# Design review: an antibody Fv against a gamma-glutamylcyclotransferase family protein

The target is a gamma-glutamylcyclotransferase family protein from Gammaproteobacteria.

Target sequence: MAFNLHPHRVAVYGTLKRGRSNHGFLKGARYLGTDRLVTITLYDLGPCPAARMEKSQGVEVEVYAVTPRGLNRLDQLEEHIPRSPERSVYDRKEVGTRHGPAWVYLYNLPVKGFRRIVRGGW

Starting Fv, numbered sequentially along each chain: VH: QVQLVQSGAEVKKPGASVKVSCKASGYDILDYPMNWMRQAPGQGLEWMGWIWDSDDLQTYADKFQGRVTFTLDTSISTAYMELSRLRSDDTAVYYCARGKDPVDPLDNYWGQGTLVTVSS VL: DVVMTQSPLSLPVTLGQPASISCRSSQSLLYLGLNNRVHWYLQKPGQSPQLLIYLASDRASGVPDRFSGSGSGTDFTLKISRVEAEDVGVYYCMQKIQLLLTFGQGTKLEIK

The two are predicted to dock like this:
């Protein structure tokens, strides 16, 4: 009998990507591969990107399988409050990827005046 | 109830190392980062960094990079801070502390403090 | 790194009079347009620090209403409307953004 130790998937597009400043928060996660998501657009906030559920020409993401503890750590980093998603700085929603449904952290605050990234990565 | 209990006071000579322990109860130490601070006599609080997982999930403040090491022993719910190549200006009270919420500050979950005295 | 600068560093106050402590940061603490990530602590003699104010202006549980915090961006103020003997100690502002922390130098409040 085998347990699924990594029951959650997360698609990351910013500081959590390999080689970026926050990648260490994915310690213990299993890398599944890359994808291009046409369901999200990025905005460049300067220190970090923000994603919105808006059509794009393909935003590059990395997809990871994470443990429940791993997801809790990412929620703390992204300041997501699972019991009150509407009050969170980032909400998370599932989107389709070639690696299965995965969580994406979506920015809840205004993006007016920030540069859009509709293709590629941040 | 969350409680952090630290090891007792230590007296060290310059050039030595010190390892301070912080035993946690009331929660799983892997669920929150453990912060380390110090306070030299007559001086302010100084953040040294945190550890969340011994296996490369940790951050050190620049001032202490290369001299401080944080570890965890999850089997006994204990965090450790080891400071090497001690100098007299490392004389301080060392604290462990844990926050409750990612956006909130360190709340009232502080250890009682451990005095480390470095003298020749 | 974010630098937090307090003034004054020493604050003698007559019992029953108001006190005011300033904290300035090297960069904006209004995180992502949501709230200010600055907090105030009191360390009474011989004790661990205790939280007074979080997110610039919210009082922690059990903190008397004579303590108030204000400010936004880079400039923040802690006020005590009427200083009591139990308010003696060192006051710190602290910033916490994405789990990284910086304390101010501390303000020692004394009754003169």

All structures and binding effects described here are computed predictions, not experimental findings.

Round 1. In silico, VH Y32T with VL L32G should lower affinity. In the parent, VH Y32 in CDR-H1 only grazes target Q76, while VL L32 in CDR-L1 rests against target Y107 and makes a backbone hydrogen bond to it. The variant has no reliable pose. Losing the leucine's packing is a plausible cause, but neither mutation is tested alone.

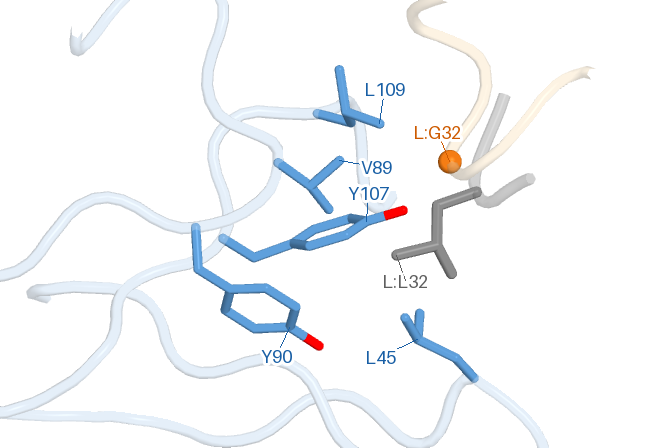
VL L32G, with the old side chain gray, the new residue orange and target residues, including V89, Y107 and L109, blue. In every panel, a dashed line is a polar contact in that particular model; some don't hold up in repeat predictions, and the text doesn't count them.

Round 2. VH W52K — predicted call: worse. This CDR-H2 tryptophan lies against target F25, R73 and Q76, and the lysine variant cannot be placed with confidence. A flexible cation probably replaces the broad ring poorly, especially beside an arginine.

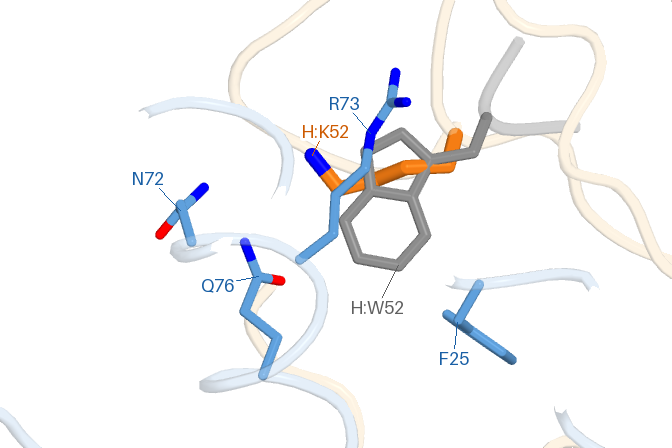
VH W52K laid onto the parent's pose, near target F25, R73 and Q76.

Round 3. The variant with VH W52Q and VL Y31N is predicted to be affinity-lowering. It removes both the tryptophan and a CDR-L1 tyrosine that contacts target E79, and no dependable pose emerges. Smaller amides probably cover these surfaces less well, though either change could be responsible.

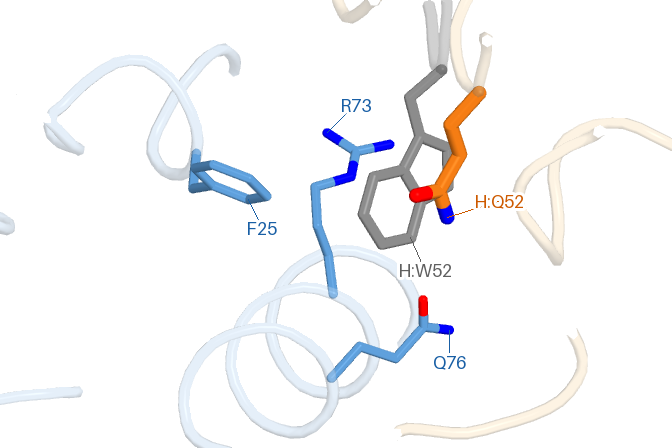
VH W52Q near target F25, R73 and Q76.

Round 4. Modelled binding with VH L57I and VL R37N holds. In CDR-H2, isoleucine keeps the leucine's contact with target F25 but trades R73 for G24. In CDR-L1, asparagine turns a salt bridge to target E79 into a hydrogen bond. Gains elsewhere, including a salt bridge from VL D58 to target R87, may offset packing lost by VL Y31 and L34. Neither mutation is kept.

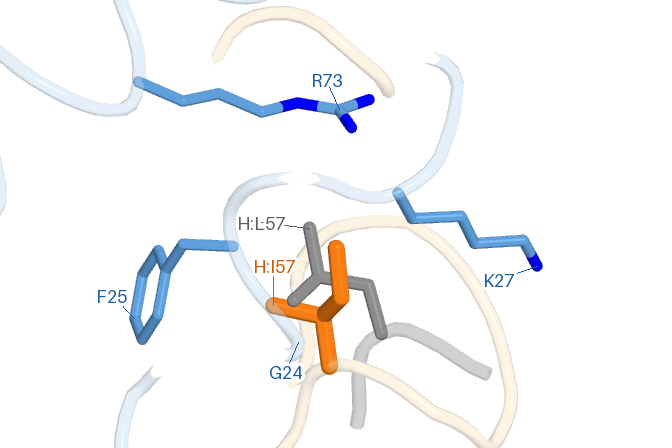
VH L57I near target G24, F25, K27 and R73.

Round 5. In silico, VH W52E with VL L34I should weaken binding. The parent's VL L34 sits against target V89 and L109; the variant's placement is uncertain. Branching at VL 34 may contribute, but positive, neutral and negative replacements of VH W52 all appear in poorer variants, suggesting that the missing ring matters more than charge.

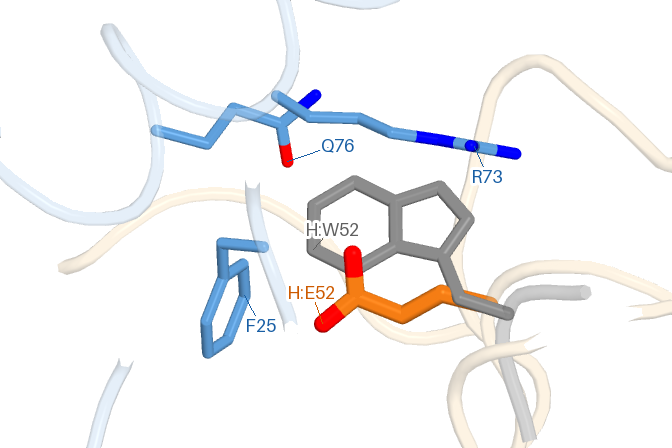
VH W52E laid onto the parent's pose, near target F25, R73 and Q76.

Round 6. VH D101S with VH P102L — predicted call: better. In CDR-H3, the proline touches only target Q76, whereas leucine also reaches F25 and L77 and adds a backbone hydrogen bond to Q76. Serine brushes Q76, where aspartate had no stable contact. Fuller hydrophobic coverage plausibly outweighs contacts lost by VH L30, VH W50 and VL Y31, although the two effects are not separated. This variant becomes the parent.

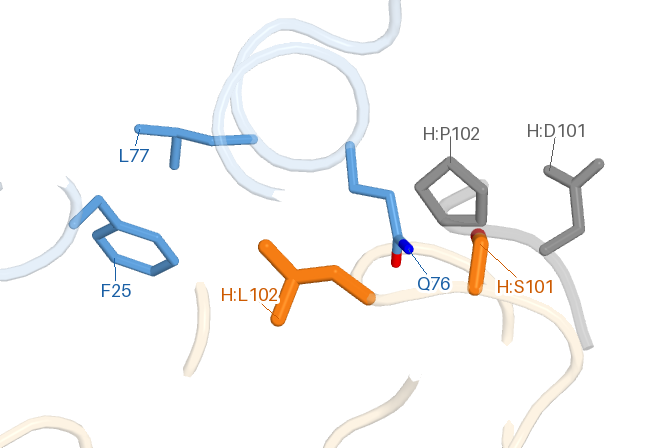
VH P102L and D101S near target F25, Q76 and L77.

Round 7. The variant with VH V103Y and VL L32G is predicted to be strongly affinity-lowering. The parent's valine meets target E79 and its leucine meets target Y107, but the variant finds no convincing pose. Tyrosine may crowd CDR-H3 while glycine again strips packing from CDR-L1.

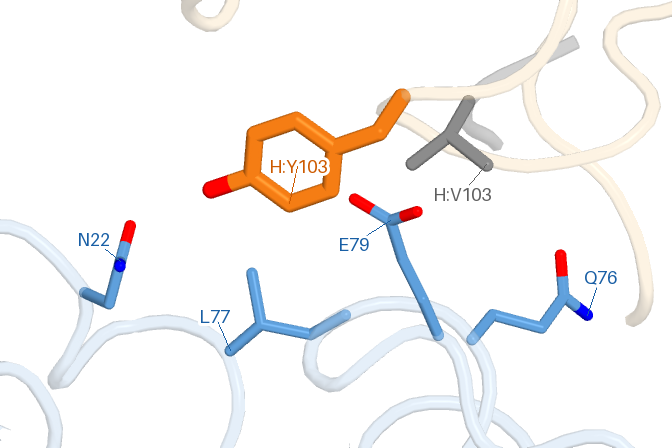
VH V103Y near target N22, Q76, L77 and E79.

Round 8. Modelled binding with VH D53Y and VH L57W worsens sharply. In the parent, VH D53 forms a salt bridge with target R73, and VH L57 fits against target F25 and R73. Without a trustworthy pose, lost charge pairing and excess bulk in CDR-H2 remain only likely explanations.

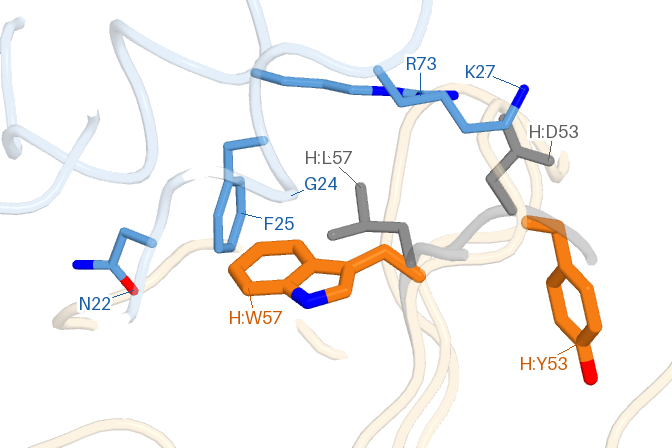
VH L57W and D53Y laid onto the parent's pose, near target F25, K27 and R73.

Round 9. In silico, VL L32Y should lower affinity. Leucine packs against target Y107, whereas tyrosine only skims P47, C48, Y107 and L109. A salt bridge between VH D55 and target K27 also disappears. The larger ring seems unable to settle into this patch.

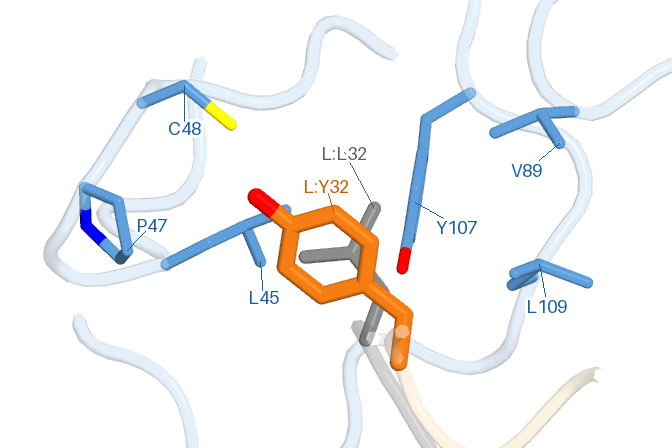
VL L32Y near target P47, C48, Y107 and L109.

Round 10. VH D56G with VH V103T — predicted call: better. Glycine gives up the aspartate's contact with target K27, while threonine keeps the valine's contact with target E79. VH L30 regains its backbone hydrogen bond to target R73, and VH W50 returns to target F25. Glycine may relax CDR-H2, and a hydroxyl may suit the nearby carboxylate. Both mutations enter the parent.

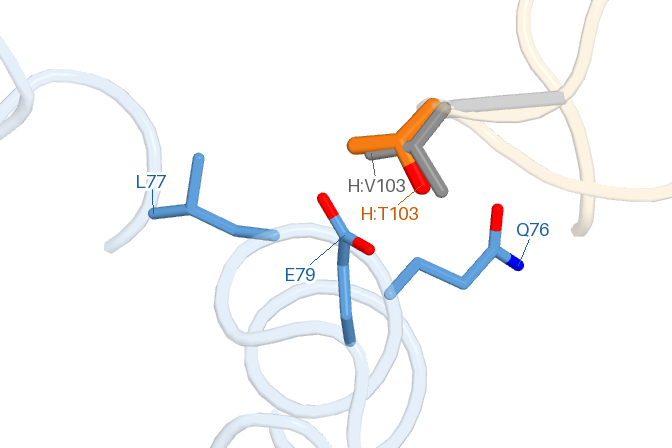
VH V103T near target Q76, L77 and E79.

Round 11. Variant VL L99F is predicted to be affinity-lowering. This CDR-L3 position contacts target F25 with either side chain, but VH L102 now loses its own contact with F25 and its backbone hydrogen bond to target Q76. The ring may be nudging CDR-H3 out of place.

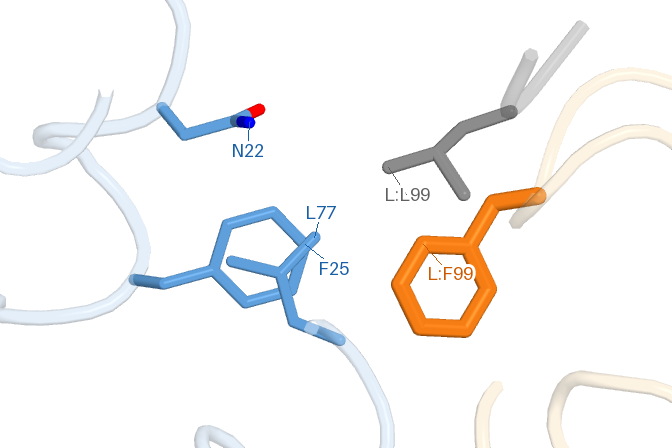
VL L99F near target N22, F25 and L77.

Round 12. Modelled binding with VH D104G and VL L99F improves. The phenylalanine now reaches target L77 as well as F25, and VH T103 gains a hydrogen bond to target E79, though VH S101 loses packing against target Q76. VH 104 has no stable target contact before or after, yet it is the only difference from round 11. Glycine may let CDR-H3 accommodate the ring. Both mutations are carried forward.

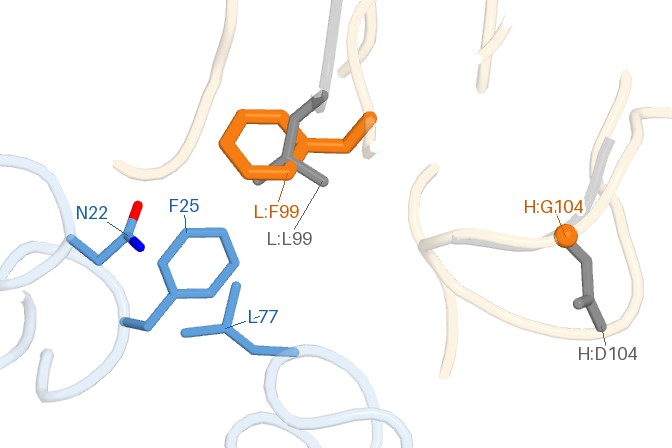
VL L99F and VH D104G, with target N22, F25 and L77.

Round 13. In silico, VH D55T with VL L32V should reduce affinity. Threonine retains the backbone hydrogen bond to target K27 but loses the aspartate's packing there. Valine scarcely reaches target Y107 and L109, where leucine rested against L109. Either loss could explain the result.

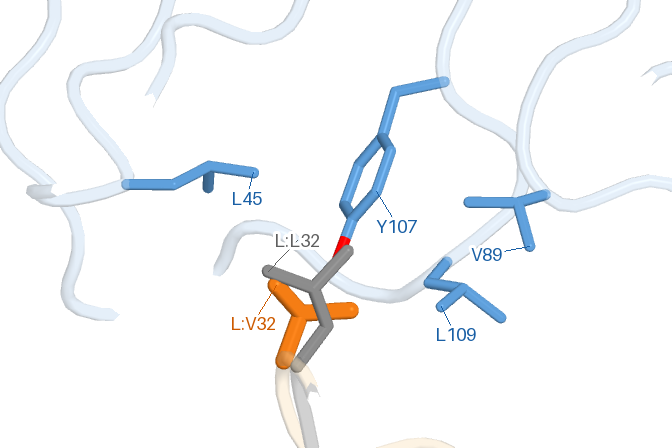
VL L32V near target L45, V89, Y107 and L109.

Round 14. VH D31H with VL F99V — predicted call: much worse. Histidine gives up a salt bridge to target R69 and backbone hydrogen bonds to N72 and Q76, and neighbouring VH D28 and L30 lose contacts too. Valine only grazes target F25 and L77, which phenylalanine covered. Despite new contacts from VL L32, both CDR-H1 and the hydrophobic centre appear to loosen.

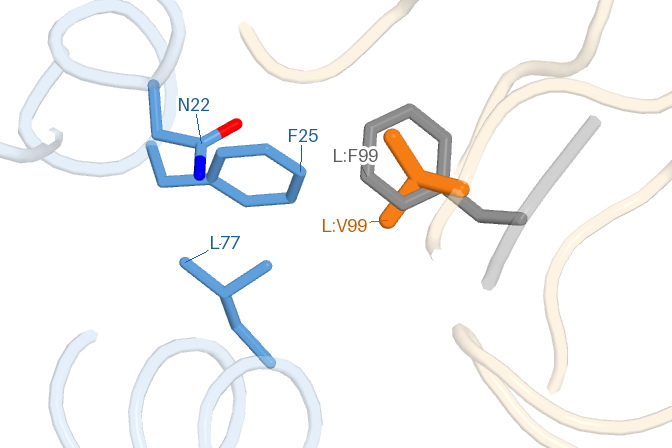
VL F99V near target N22, F25 and L77.

Round 15. The variant with VH P33S and VH L57I is predicted to be strongly affinity-lowering. Serine loses the proline's faint contact with target Q76, while isoleucine still meets target F25 and R73. VH L30, Y32 and W52 lose contacts with target R73, Q76 and F25, respectively. Since VH L57I is tolerated in round 4, a loss of CDR-H1 rigidity is the likelier cause, though that round has a different parent and partner mutation.

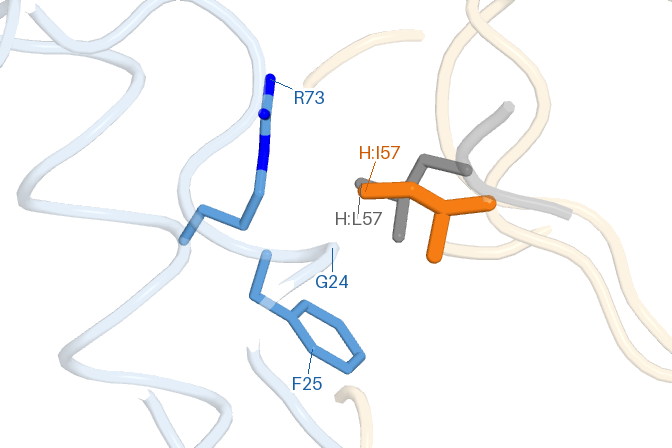
VH L57I near target G24, F25 and R73.

Round 16. Modelled binding with VH D107R improves. Neither residue at this CDR-H3 position holds a stable target contact, and VH D31 and Y32 lose interactions with target Q76. The contacts do not explain the gain. The mutation is kept.

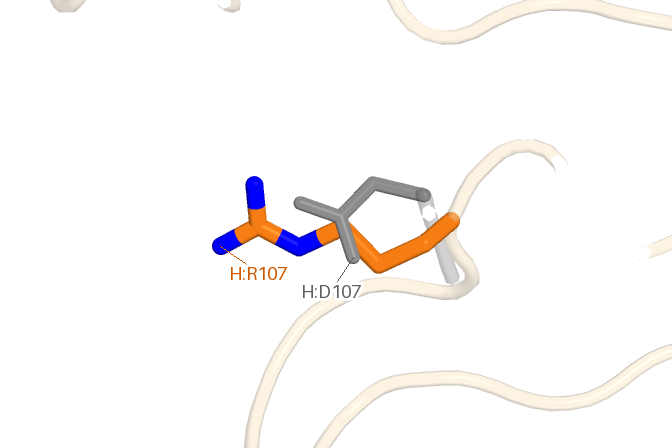
VH D107R, with no target residue close enough to be drawn.

The best design is the round 16 variant, carrying VH D56G, D101S, P102L, V103T, D104G and D107R, plus VL L99F. It is predicted to bind far better than the starting Fv, with a confidently modelled interface.

Final Fv: VH: QVQLVQSGAEVKKPGASVKVSCKASGYDILDYPMNWMRQAPGQGLEWMGWIWDSDGLQTYADKFQGRVTFTLDTSISTAYMELSRLRSDDTAVYYCARGKSLTGPLRNYWGQGTLVTVSS VL: DVVMTQSPLSLPVTLGQPASISCRSSQSLLYLGLNNRVHWYLQKPGQSPQLLIYLASDRASGVPDRFSGSGSGTDFTLKISRVEAEDVGVYYCMQKIQFLLTFGQGTKLEIK

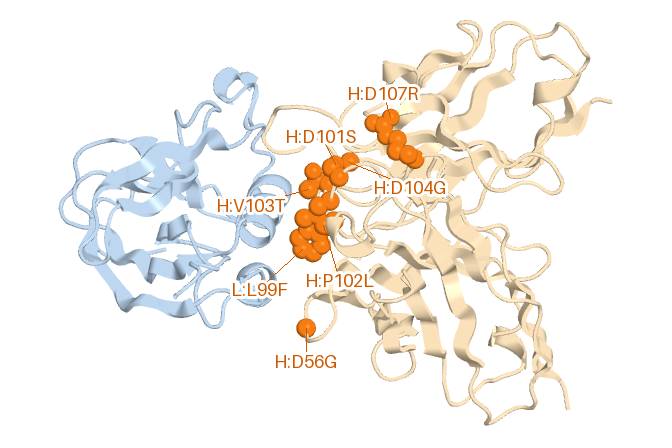
The final complex, with the target pale blue, the binder pale orange and side chains that differ from the start as orange spheres.

The predictions favor a binder that surrounds target F25 and L77 with hydrophobic side chains: aromatics at VH 50 and 52, leucines at VH 57 and 102, and phenylalanine at VL 99 when VH 104 is glycine. Around that centre they favor complementary charge, with VH D28 and D31 facing target R69 and VH D53 facing target R73. Target E79 suits a small hydrogen-bond donor at VH 103 and arginine at VL 37, where asparagine may also serve. Leucines at VL 32 and 34 cover target L109, and arginine is preferred at VH 107 for reasons that remain unclear.

The predictions argue against polar replacements for VH W52 and against either shrinking or enlarging VL L32. On the less certain evidence of paired mutations, they also discourage removing the aspartates at VH 31, 53 and 55, adding large rings at VH 57 or 103, shrinking VL 99 and replacing VH P33.